Researcher: The target is a G-D-S-L family lipolytic protein from a Chitinophagaceae bacterium, possibly a single domain of it, and the binder is a 78-residue minibinder.

Target sequence: MHTIVFFGDSITQQGNSGNGFIAQLRQQLSATDYQLIGAGIGGNKVYDLYLRLERDVLLLEPDTTVILIGINDIWHKEKGIGVDIVKYEQFYRAIIEKLLQHQSKVILCTLTVIGERTNQSNPMDADLEAYSQVVTTLASDYQITCVALRQIFTQYLQIHNTTNAYKGILTTDGVHLNTIGNTLVATALLPLLQQLSN

Starting design: MEELLEQAREIARRIIKMVPRYRGEDEETRKRYVNETWNEFVKVRKKLAASPDLLIIYKADKIAEQVRAAADEILAPQ

Backbone model:
């Protein structure tokens, strides 16, 4: 039995049921070999994950923790309550170190989208690239797996967002994933998770 | 840094307490109060943000969320 905890915000929370990416993964992985636990809380920023890490993740003694966090850190900047990139890296690094100290494997995910337009008119694209680069650098620093969701999402949108729509291709509102967006995440994660039970 | 956290908490408590009073004021008065309070808070927040202690940074940011929520409530359409 390989226990996998998915740690994140509303995207992870909504991924845990229905056509969400965690629910999709449960249908594709053997229930005798894998236990998938959703630990997403809507509105969470990286520092919320840091503070609840022991309660919501470490006590479960996961074999692997999958982290997807940072959308709210960027998105809430327009209200003055976002998290700057230096603090994002500091909290994220602290989370990774604690997980490794507790012998969890760690998989990091780069960020997805805030707005689906393909013509560089989404206001937060620069931050999404920069924060995703922090995630990639952290994965390299600790020699852990990184899933390039940012690249997967933007490449899909380049092909399929033919009307330059802000939402509706992979998301319902520009951020929260629809079924297709959830399927992209599940498809990206599945082969990595299948390798863990071997 | 505890003294700065207490200053931040006092600002949050004050704006929360003042929500009912300012809900009855005109738009310009409400905006002025919110702007003045936010600017006061930002000065304290900048000092707290320099802390090397992640717990201090976390506490400051959670207080900022409280201040923002009260500010939004004061500014909400009547």
């Amino acid at each position: 039995m390989h226990t996998i905890v998915f740690f994140g915000d509303s995207i992870t929370q909504q991924g845990n049921s229905g056509n969400g990416f965690i629910a999709q993964l449960r249908q594709q992985l053997s229930a005798t070999d894998y236990q998938l636990i959703g630990a997403g809380i809507g509105g969470n920023k990286v520092y919320d994950l840091y503070l609840r890490l022991e309660r919501d993740v470490l006590l479960l003694e996961p074999d692997t923790t999958v982290i997807l966090i940072g959308i709210n850190d960027i998105w809430h900047k327009e209200k003055g309550i976002g998290v700057d990139i230096v603090k994002y890296e500091q909290f994220y690094r602290a989370i990774i170190e604690k997980l490794l100290q507790h012998q969890s494997k760690v998989i990091l995910c780069t960020l997805t989208v805030i707005g689906e337009r393909t013509n560089q008119s989404n206001p937060m694209d620069a931050d999404l690239e920069a924060y995703s680069q922090v995630v990639t650098t952290l994965a390299s620093d600790y020699q852990i797996t990184c899933v390039a969701l940012r690249q997967i999402f933007t490449q899909y949108l380049q092909i399929h967002n033919t009307t330059n729509a802000y939402k509706g291709i992979l998301t319902t509102d520009g951020v929260h994933l629809n079924t297709i967006g959830n399927t992209l995440v599940a498809t990206a994660l599945l082969p990595l998770l299948q390798q863990l039970s071997n | 840094m505890e003294e700065l956290l207490e200053q931040a908490r006092e600002i949050a408590r004050r704006i929360i307490k003042m929500v009912p009073r300012y809900r009855g004021e005109d738009e310009e008065t409400r905006k002025r109060y919110v702007n003045e309070t936010w600017n006061e808070f930002v000065k304290v927040r900048k000092k707290l943000a320099a802390s090397p202690d992640l717990l201090i940074i976390y506490k400051a940011d959670k207080i900022a969320e409280q201040v923002r929520a009260a500010a939004d409530e004061i500014l909400a359409p009547q």

How does the binder sit?

Modeller: All structures and binding outcomes here are predictions, with no measured affinities behind them. The binder's third helix makes most of the contacts. It lays hydrophobic side chains against the target's helical Tyr47, Tyr50, Leu51 and Phe91, and forms salt bridges with the target's Lys45 and Asp48. The second and third helices both reach the target loop around Gly80.

Researcher: Binder Ala49 hydrogen-bonds through its backbone to target Lys87, and binder Arg68 rests on target Lys79 and Ile81. Would A49S+R68Q be an upgrade?

Modeller: No, a large predicted downgrade, with no reliable placement on the target. Glutamine may cover the loop less well than the longer arginine, but either mutation could be responsible.

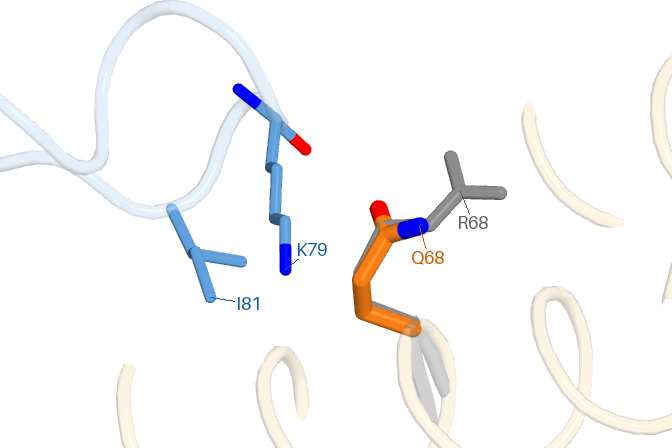
R68Q overlaid on the earlier pose near target Lys79 and Ile81, with the old side chain gray, the new one orange and target residues blue. Only one of the repeated predictions is pictured each time, with dashes for its possible hydrogen bonds; the text goes by what most predictions agree on, which may be fewer bonds.

Researcher: Binder Tyr58 lies against target Tyr47 and Leu51. Binder Glu65 pairs with target Lys45 and hydrogen-bonds to Tyr47, close to the like-charged Asp48. Which binds more strongly, Y58R+E65R or the starting design?

Modeller: The starting design, by a wide predicted margin. The variant finds no convincing pose. Plausibly, one arginine brings charge to a hydrophobic contact while the other repels target Lys45.

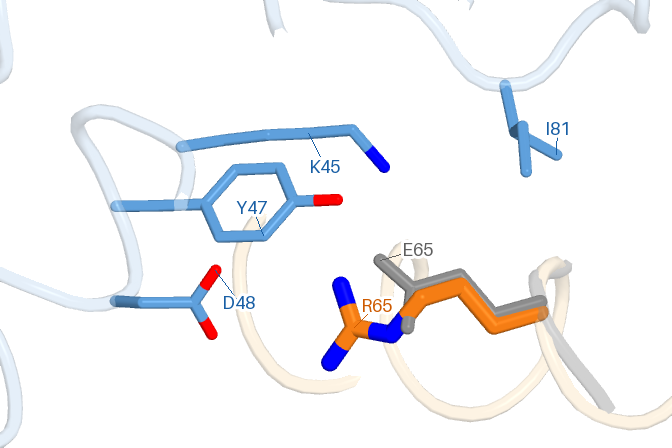
E65R overlaid on the earlier pose, with target Lys45, Tyr47, Asp48 and Ile81.

Researcher: K62N+R68P replaces the binder's salt bridge partner for target Asp48, along with the arginine on the loop. Better, worse or tie?

Modeller: Much worse in the prediction, and its position is unresolved. Asparagine has no charge to offer Asp48, and proline tends to break helices, so both are suspects.

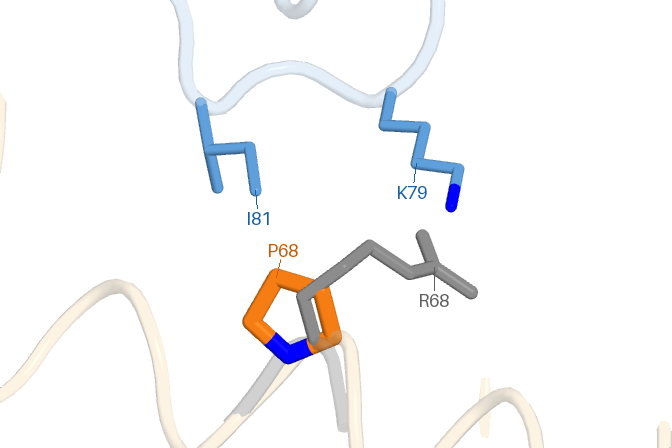
R68P overlaid on the earlier pose, beside target Lys79 and Ile81.

Researcher: Phe41 and Val42, in the binder's second helix, have no consistent target contact. Is binding worse after F41L+V42Q?

Modeller: No, it is predicted to be better, and this becomes the working design. Neither new residue steadily touches the target, so direct contacts don't explain the gain. The binder's own helices may settle differently.

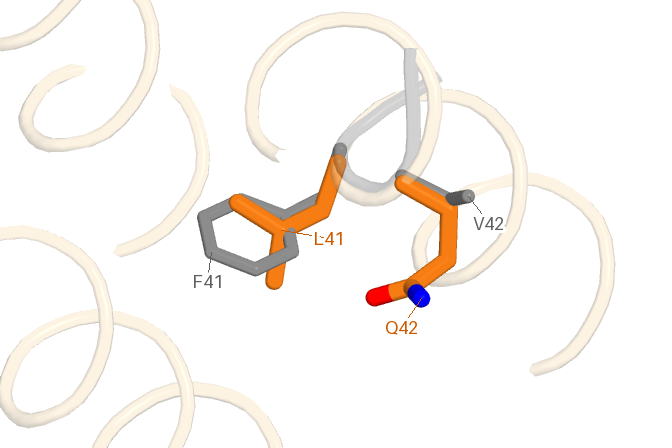
F41L+V42Q, with no target residue close enough to draw.

Researcher: Binder Tyr58 covers target Tyr47 and Leu51, while binder Ala64 grazes Ile81. Does Y58T+A64V leave binding better or worse than the working design?

Modeller: Worse, as modelled. Thr58 reaches only Leu51, and Val64 still just grazes Ile81. Binder Lys62 and Glu65 now lean on Tyr47, and Glu65 loses its packing against Ile81. Threonine may be too small for this surface, though valine could share the blame.

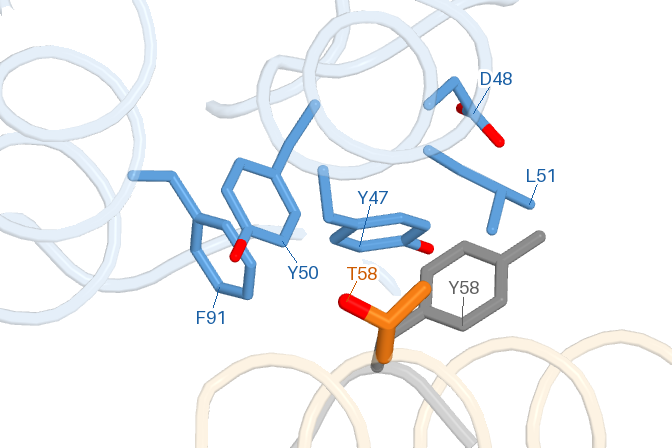
Y58T, with target Tyr47, Asp48, Tyr50, Leu51 and Phe91.

Researcher: Binder Leu54 nestles against target Tyr50 and Phe91, and binder Glu65 meets Lys45, Tyr47 and Ile81. Would L54M+E65K be an upgrade?

Modeller: No, a steep computed downgrade, without a dependable pose. Lysine might suit the nearby Asp48, but it faces a like charge in Lys45. Methionine's effect can't be separated from that.

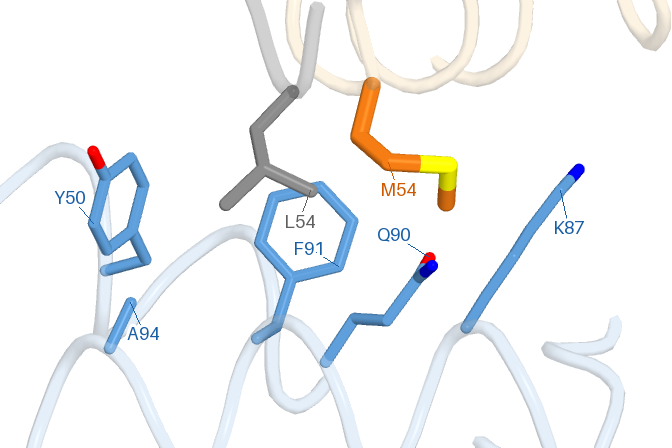
L54M overlaid on the earlier pose, with target Tyr50, Lys87, Gln90, Phe91 and Ala94.

Researcher: L54T changes only that leucine against the two aromatic rings. How does it rank against the working design?

Modeller: The working design is predicted to bind far more strongly. Thr54 keeps target Phe91 but loses Tyr50, and binder Ile57 also slips off Phe91. A short, polar side chain probably leaves the patch underfilled.

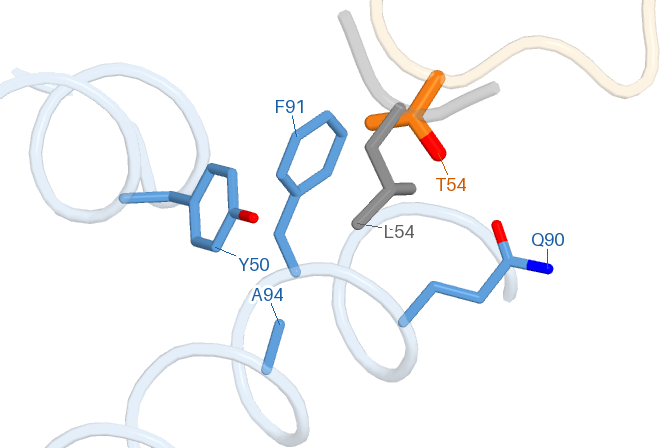
L54T, with target Tyr50, Gln90, Phe91 and Ala94.

Researcher: In the working design, binder Ala49 has no steady target contact. Is A49Q better, worse or a tie?

Modeller: Better, by prediction, so it joins the working design. Gln49 brushes target Lys87. A longer polar side chain may suit that charged neighbour, but so light a touch explains little.

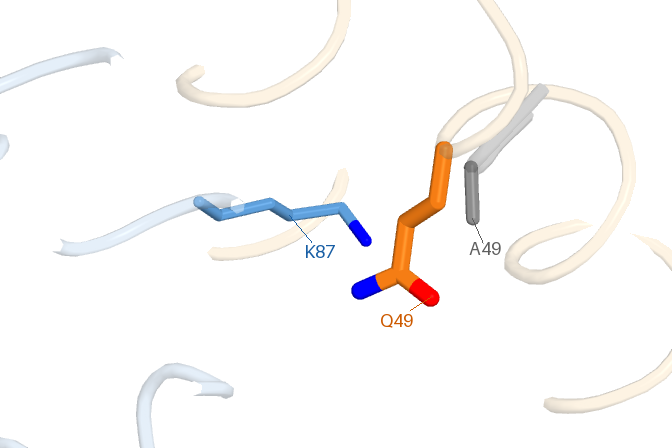
A49Q beside target Lys87.

Researcher: Back to binder Leu54, on target Tyr50 and Phe91. Is binding worse after L54I?

Modeller: Yes, it is expected to be far worse. Ile54 touches both rings, so the contacts alone don't show why. Isoleucine branches nearer the backbone, which may spoil the fit despite its matching size.

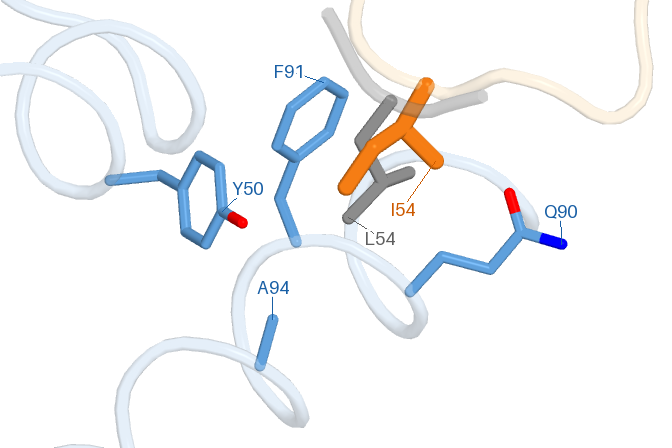
L54I, with target Tyr50, Gln90, Phe91 and Ala94.

Researcher: Binder Ile57 sits on target Lys87 and Phe91, and binder Tyr58 now spans Tyr47, Leu51 and Phe91. Does I57L+Y58L leave binding better or worse?

Modeller: Neither; predicted binding is about equal, and the working design stays. Both leucines keep those partners, and binder Asp61 gains a salt bridge to target Lys87. In this pairing, hydrophobic bulk seems enough at 58, without a ring.

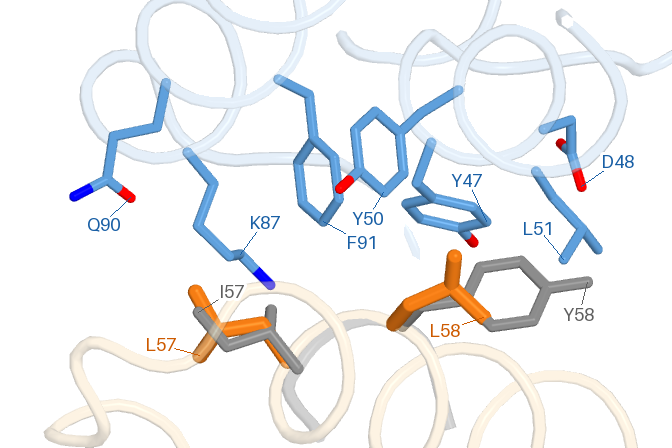
I57L+Y58L, with target Tyr47, Asp48, Tyr50, Leu51, Lys87, Gln90 and Phe91.

Researcher: Binder Lys62 forms the salt bridge with target Asp48. Would K62Q be an upgrade?

Modeller: No, a major predicted downgrade. Gln62 only skims target Tyr47 and Asp48. This single mutation suggests that the positive charge matters, perhaps also because it offsets the repulsion between Asp48 and binder Glu65.

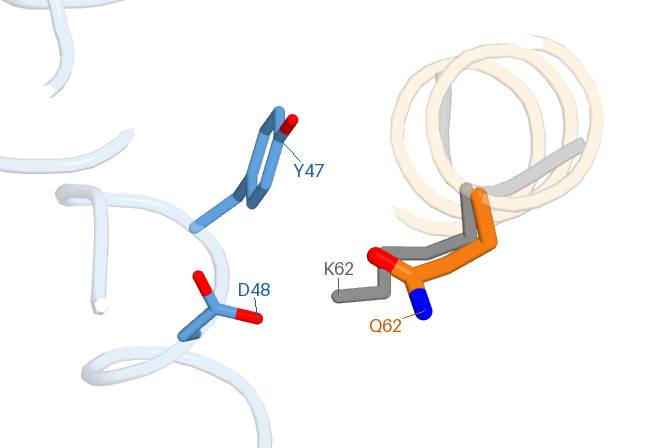
K62Q near target Tyr47 and Asp48.

Researcher: I57M replaces the binder isoleucine lying on target Lys87 and Phe91. Which binds more strongly, this or the working design?

Modeller: The working design, by a large computed margin. Met57 retains both partners and binder Asp61 again bridges to Lys87, so the contacts don't account for the drop. Flexible methionine may pack less snugly than a branched side chain.

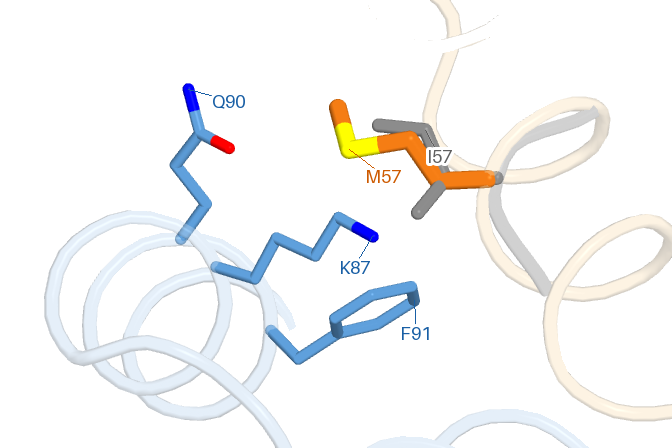
I57M, with target Lys87, Gln90 and Phe91.

Researcher: Binder Trp38 presses against target Gly80. Is W38Y better, worse or a tie?

Modeller: Far worse in the model, with no trustworthy pose. Glycine leaves the loop's backbone exposed, and tryptophan's broad double ring probably covers it better than tyrosine can.

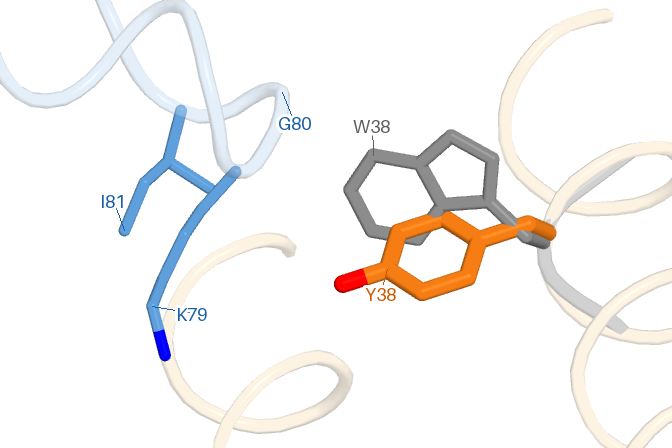
W38Y overlaid on the earlier pose, by target Lys79, Gly80 and Ile81.

Researcher: Binder Asp61 rests against target Tyr47. Is binding worse after D61E?

Modeller: No, it is predicted to improve, and the working design takes this mutation. Glu61 has the same partner and charge. Its extra methylene may lie more comfortably against the ring, and glutamate generally favors helices more than aspartate does.

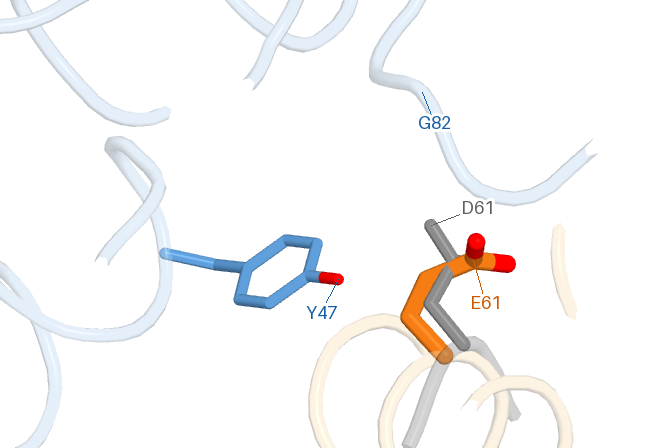
D61E, with target Tyr47 and Gly82.

Researcher: Binder Ala64 makes only glancing contact with target Ile81. Does A64R leave binding better or worse?

Modeller: Neither; the two look equivalent in the prediction, so Ala64 stays. Arg64 lies against Ile81 and hydrogen-bonds to the target backbone at Gly80, Ile81 and Gly82, while binder Tyr58 picks up Phe91. However, binder Arg45 loses its hydrogen bond to Gly80, so the gains may be cancelled out.

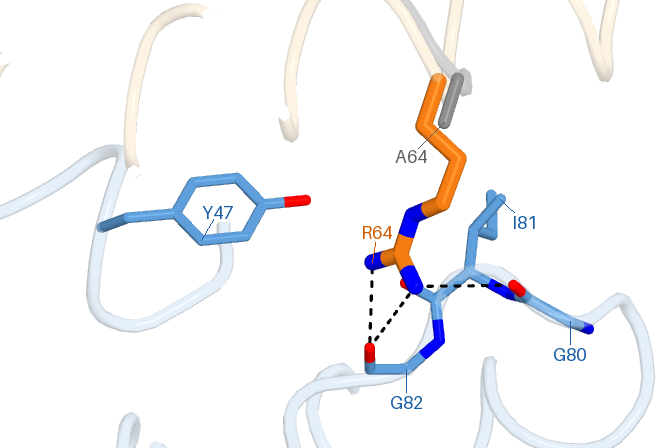
A64R, with target Tyr47, Gly80, Ile81 and Gly82.

Researcher: Binder Arg45 holds that Gly80 backbone in the working design, and binder Glu65 engages target Lys45, Tyr47 and Ile81. Would R45L+E65M be an upgrade?

Modeller: No, a severe predicted downgrade, with no settled binding position. These hydrophobic side chains can't reproduce the hydrogen bonds and salt bridge, though which loss matters more is unclear.

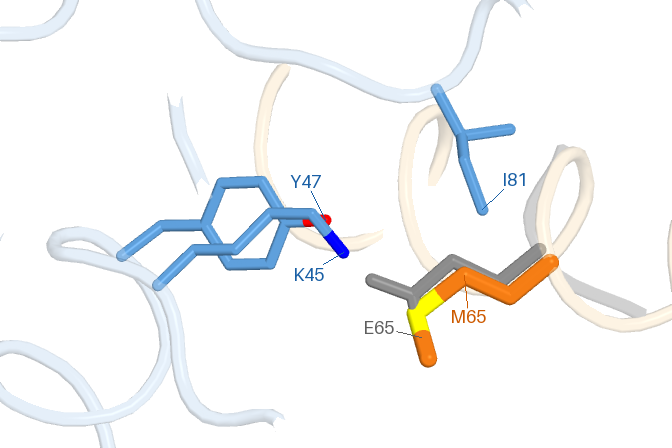
E65M, with target Lys45, Tyr47 and Ile81.

Researcher: L54S puts serine where the binder's leucine meets target Tyr50 and Phe91. How does it rank against the working design?

Modeller: The working design is expected to bind much more strongly. Like threonine, Ser54 keeps only Phe91. Taken with the isoleucine result, this suggests the site needs leucine's shape as well as its hydrophobic bulk.

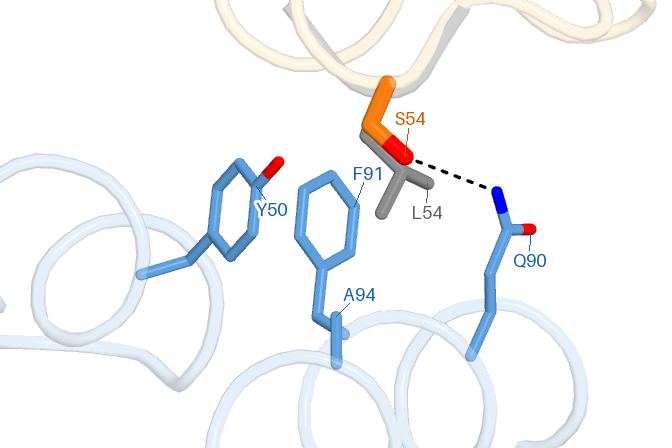
L54S, with target Tyr50, Gln90, Phe91 and Ala94.

Researcher: Which design comes out best overall?

Modeller: The one carrying F41L+V42Q+A49Q+D61E, predicted to bind far better than the start. Its interface is confidently modelled, and also includes binder Leu55 against target Leu51 and a salt bridge from binder Asp72 to target Lys79.

Final design: MEELLEQAREIARRIIKMVPRYRGEDEETRKRYVNETWNELQKVRKKLQASPDLLIIYKAEKIAEQVRAAADEILAPQ

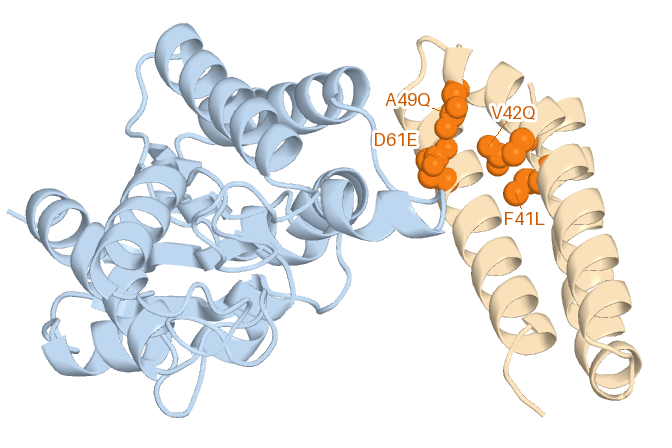
The final complex, with the target pale blue, the binder pale orange and side chains that differ from the start as orange spheres.

Researcher: What does this target want from a binder?

Modeller: The predictions favor close hydrophobic packing on its Tyr47, Tyr50, Leu51 and Phe91. On the binder, that means leucine at 54, a branched hydrophobic residue at 57 and a sizeable one at 58. They also favor Trp38 over the target's Gly80, Lys62 opposite its Asp48 and glutamate at 61 against its Tyr47. Binder Arg45, Glu65 and Arg68 look worth keeping for their contacts with the target's loops, though each is changed only alongside another mutation. Away from the main contacts, Leu41 with Gln42 is favored, as is Gln49.

The predictions argue against small polar residues or isoleucine at 54, methionine at 57, tyrosine at 38 and losing the charge at 62. A positive charge at 65 and proline within the third helix are also suspect. Extra contacts alone do not guarantee better predicted binding.